The target is a GAF domain-containing protein from Bacillaceae, possibly just one domain of it. The site is a mostly helical surface that mixes hydrophobic and charged side chains.

Target sequence: MTLSVEQKITDLLIEIRLQLEVDFVGLAMAAENADGEVVIKWKYVSNNRNNRYQKIVLQVGKGIAGIVWKTARPYVIEDAKKDIQETKDFPLTITEQLVSMAAIPLLNGHEVQAVLLGGFRKKKKLNQEFIDQLISLCTEINPLLLEVRG

The starting design is a 91-residue minibinder that meets the site with helices 1 and 4.

Starting sequence: SMMELVLMILFGEVPPEEVESSLYEKRDEVEEKAGDDPDPREELEKLDEKIEEGLELYNPEKPEENFDPLADIYLAALQVLGAIEEVEANQ

All structures here, and all verdicts on whether a change helps or hurts binding, are computed rather than measured. Each variant is made from the best design so far, the baseline, and compared with it.

## Variant 1: L78M

Binder Leu78, on helix 4, rests against target Pro91. The L78M variant looks like neither a better nor a worse predicted binder than the baseline and is not kept. Methionine still covers Pro91, which probably explains the tie, although binder Gln79 loses its hydrogen bond to the backbone of target Lys55.

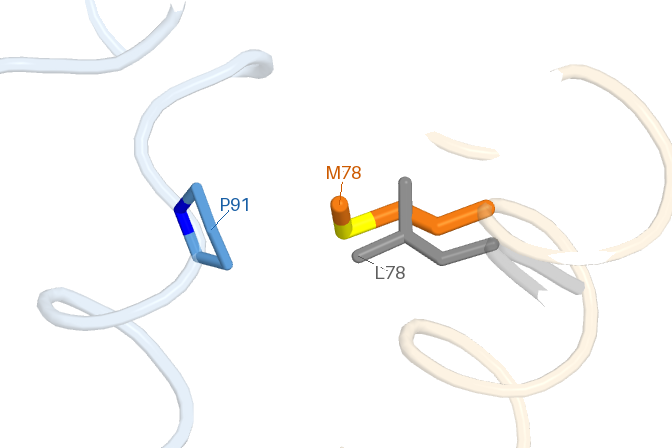
L78M beside target Pro91, with the old side chain in gray, the new one in orange and the target in blue. Here and below, any dashes link polar atoms that lie close in one sampled model; the text follows the consensus of the predictions, so the two can differ.

## Variant 2: Y74L

Binder Tyr74, on helix 4, hydrogen-bonds to the backbone of target Lys88 and lies against target Pro91 and Ile94. The binder bearing Y74L is predicted to underperform the baseline. No reliable bound structure emerges, so the cause is uncertain, though leucine has neither the ring nor the hydroxyl.

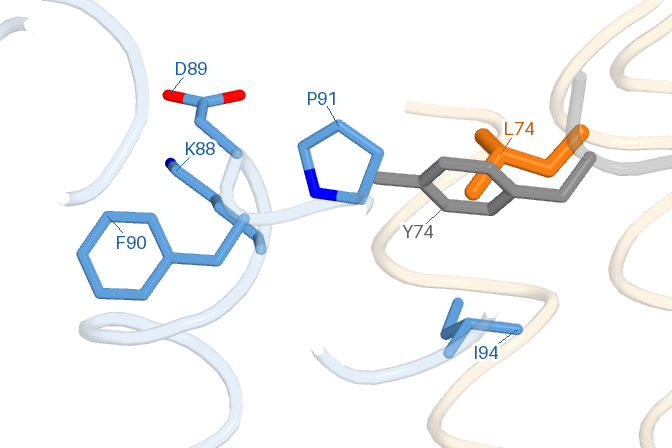
Y74L with target Lys88, Pro91 and Ile94.

## Variant 3: Y74T

The same tyrosine becomes a small, polar threonine. In the Y74T variant, predicted binding is about as strong as in the baseline, so tyrosine stays. Thr74 retains only the contact with target Ile94, and binder Phe67 leaves target Thr95. However, binder Met3 now meets target Asp89, Phe90 and Pro91, which may compensate.

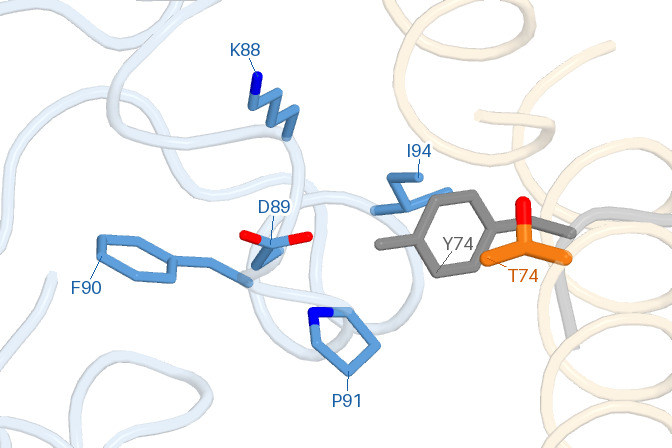
Y74T with target Lys88, Asp89, Phe90, Pro91 and Ile94.

## Variant 4: Y74F

This change keeps the ring of binder Tyr74 and removes the hydroxyl that bonds to the target backbone. Y74F looks like a worse predicted binder than the baseline, and its placement is uncertain. The hydroxyl seems to matter when a bulky residue sits here, perhaps because backbone groups would otherwise be covered without a partner.

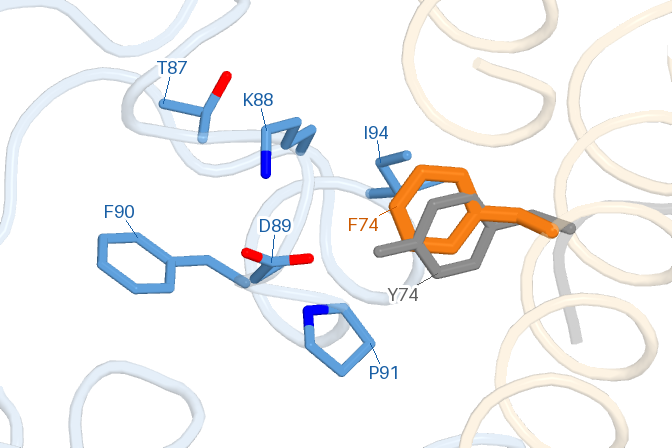
Y74F with target Lys88, Phe90, Pro91 and Ile94.

## Variant 5: L78I

Binder Leu78, which touches target Pro91, becomes its beta-branched isomer. The binder bearing L78I is predicted to perform like the baseline, so leucine stays. As with methionine, the proline contact survives and binder Gln79 loses its hydrogen bond. The position appears to accept various hydrophobic side chains of similar size.

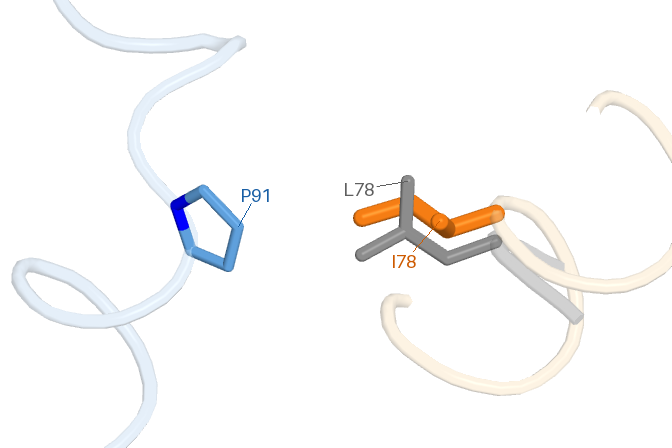
L78I beside target Pro91.

## Variant 6: L81R

Binder Leu81, on helix 4, has no consistent contact with the target. In the L81R variant, predicted binding is stronger than in the baseline, and the change is carried forward.

Arg81 forms a salt bridge with target Asp89, the likely source of the gain: a long, positive side chain can use a carboxylate that leucine cannot. Binder Tyr74 also adds a hydrogen bond to the backbone of target Phe90, while binder Gln79 loses its bond to target Lys55.

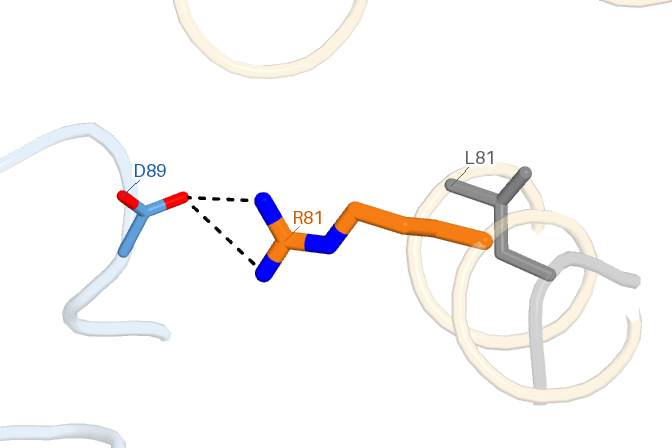
L81R beside target Asp89.

## Variant 7: Y74L

With Arg81 in place, binder Tyr74 bonds to the backbone of target Lys88 and Phe90 and contacts target Lys88, Pro91 and Ile94. Here Y74L looks like a far worse predicted binder than the baseline. There is no dependable complex to inspect, but leucine's side chain can make neither hydrogen bond, which may explain the larger penalty.

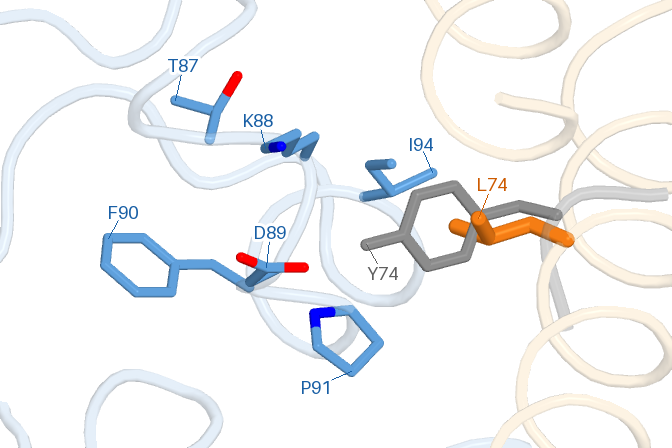
Y74L with target Lys88, Asp89, Phe90, Pro91 and Ile94.

## Variant 8: M3E

Binder Met3, on helix 1, only grazes target Lys88. The binder bearing M3E is expected to perform like the baseline and is not kept. Glu3 is just as marginal, forming no salt bridge with the lysine, which probably makes its charge of little use. Binder Tyr74 loses its bond to target Phe90 without evident cost.

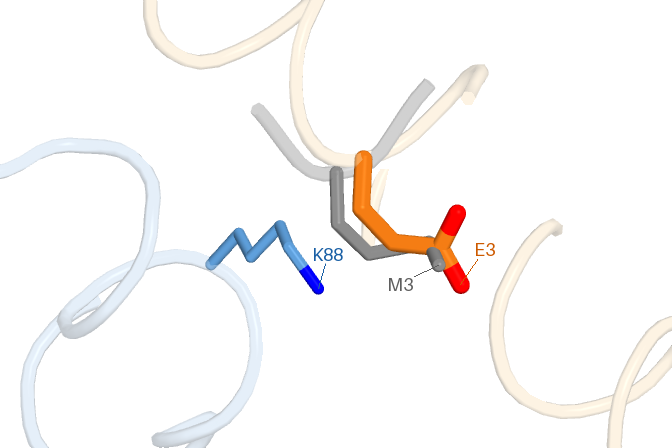
M3E near target Lys88.

## Variant 9: D68N

Binder Asp68, on helix 4, lies against target Arg52 and forms a salt bridge with it. In the D68N variant, predicted binding is weaker than in the baseline, and the bound arrangement is unclear. Asparagine has nearly the same shape but is neutral, so the charge is probably what counts.

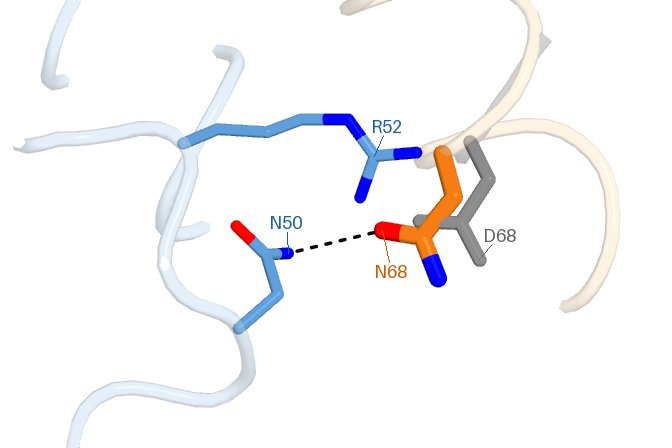
D68N with target Asn50 and Arg52.

## Variant 10: L75Y

Binder Leu75, on helix 4, sits among target Arg52, Lys55 and Thr95. The L75Y variant looks like a far worse predicted binder than the baseline and cannot be placed reliably. One plausible reading is that the ring is too large for the space leucine fills.

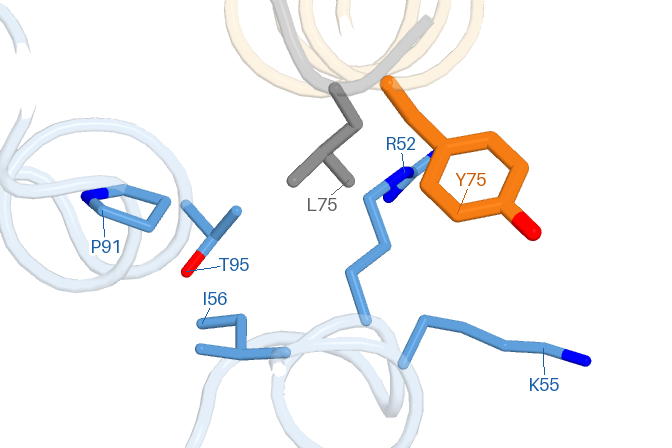
L75Y with target Arg52, Lys55, Ile56, Pro91 and Thr95.

## Variant 11: A71S

Binder Ala71, on helix 4, touches target Ile94. The binder bearing A71S is predicted to underperform the baseline. Yet Ser71 bonds to the backbone of target Ile94 and contacts target Thr95, and binder Asp68 gains a hydrogen bond to target Asn50. These contacts do not explain the loss, though burying a hydroxyl may cost more than its bond returns.

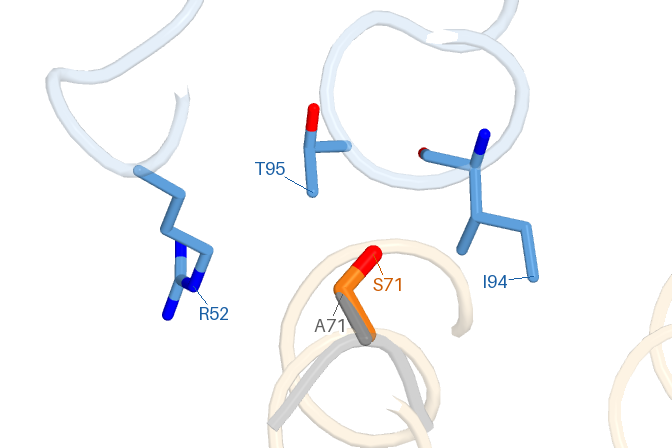
A71S with target Arg52, Ile94 and Thr95.

## Variant 12: M8K

Binder Met8, on helix 1, makes only glancing contact with target Ile84. In the M8K variant, predicted binding is about as strong as in the baseline, so methionine stays. Lys8 is equally peripheral, which probably explains the tolerance, although binder Glu4 loses contact with target Ile84.

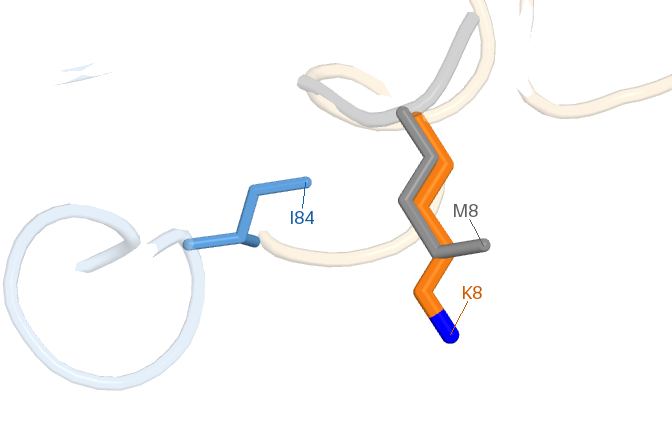
M8K near target Ile84.

## Variant 13: F11W

Binder Phe11, on helix 1, covers target Ala80, Lys81 and Ile84. The F11W variant looks like a better predicted binder than the baseline, and the change is kept alongside L81R.

Trp11 contacts target Lys81 and Ile84 but not Ala80, and binder Asp68 gains a hydrogen bond to target Asn50. The broader ring may cover this patch more fully, though the contacts alone do not establish that.

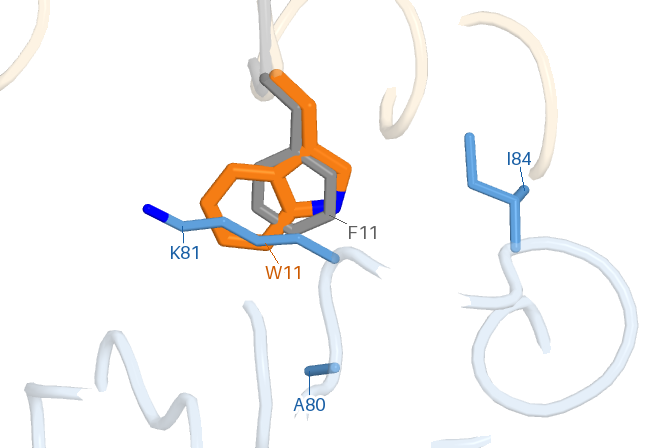
F11W with target Ala80, Lys81 and Ile84.

## Variant 14: L7R

Binder Leu7, on helix 1, nestles among target Ile84, Lys88 and Ile94. The binder bearing L7R is predicted to underperform the baseline by a wide margin.

Arg7 keeps those neighbors and adds hydrogen bonds to target Thr93 and the backbone of target Thr87 and Phe90, while binder Ala71 loses touch with target Ile94. Burying a charge between isoleucines probably costs much more than these bonds repay.

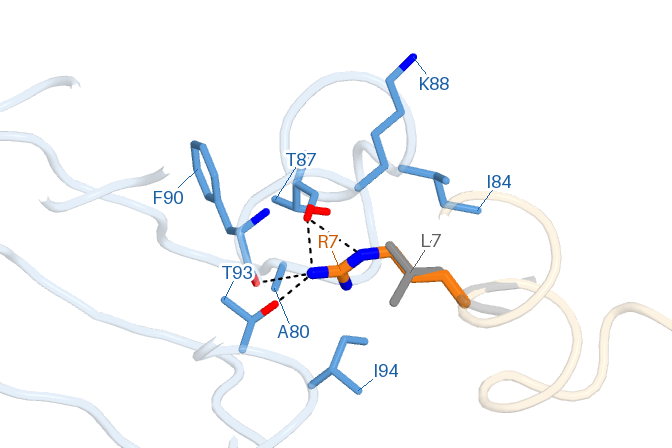
L7R with target Ile84, Thr87, Lys88, Phe90, Thr93 and Ile94.

## Variant 15: L10A

Binder Leu10, on helix 1, leans on target Ile94. In the L10A variant, predicted binding is stronger than in the baseline, and the change is kept. Ala10 hardly reaches target Ile94, but binder Trp11 now contacts target Val99. Removing bulk may let the neighboring tryptophan settle further onto the target.

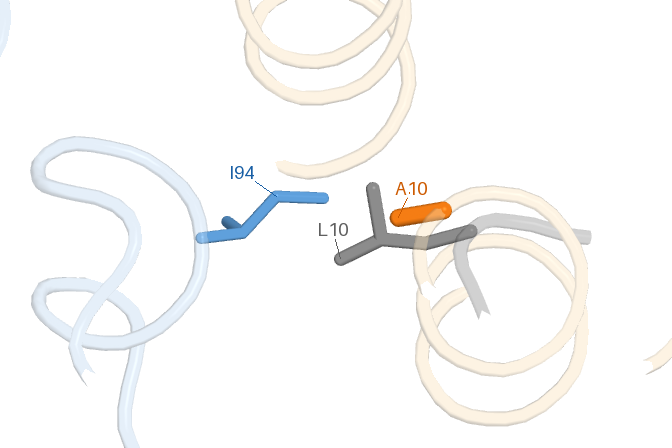
L10A near target Ile94.

## The best design and what the target wants

The best design combines L10A/F11W/L81R. It is predicted to bind far better than the start, with a confidently modelled interface.

Final sequence: SMMELVLMIAWGEVPPEEVESSLYEKRDEVEEKAGDDPDPREELEKLDEKIEEGLELYNPEKPEENFDPLADIYLAALQVRGAIEEVEANQ

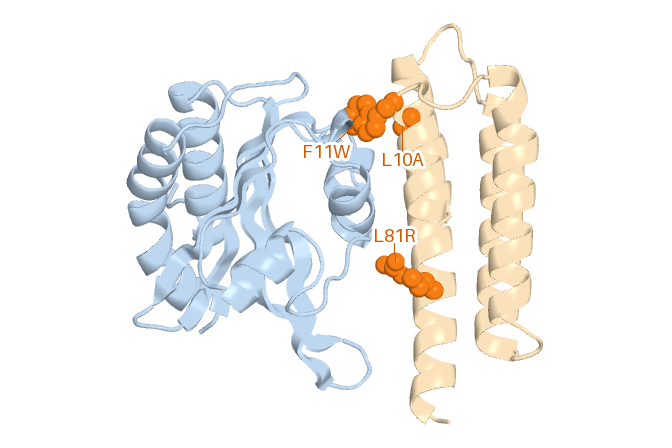
The final complex, with the target in pale blue, the binder in pale orange and the L10A/F11W/L81R side chains as orange spheres.

On binder helix 1, the predictions favor hydrophobic cover for target Ile84, Ile94 and Val99: leucine at 7 and tryptophan at 11, with a small alanine beside it at 10. Binder positions 3 and 8 tolerate the charged residues tried.

On binder helix 4, they favor complementary charges, with Asp68 facing target Arg52 and Arg81 facing target Asp89. Binder Asp72 also pairs with target Arg52, and binder Phe67 covers target Ile94 and Gln97, though neither is varied. Nearby, the binder does well with alanine at 71, leucine at 75 and a medium hydrophobic residue at 78. Tyrosine at 74 supplies both packing and backbone hydrogen bonds, although threonine matches it in the starting design.

The predictions argue against neutralizing binder Asp68, or placing leucine or phenylalanine at 74 or tyrosine at 75. They also disfavor arginine at 7 and serine at 71, where a polar group replaces nonpolar packing and the design fares worse despite its new hydrogen bonds.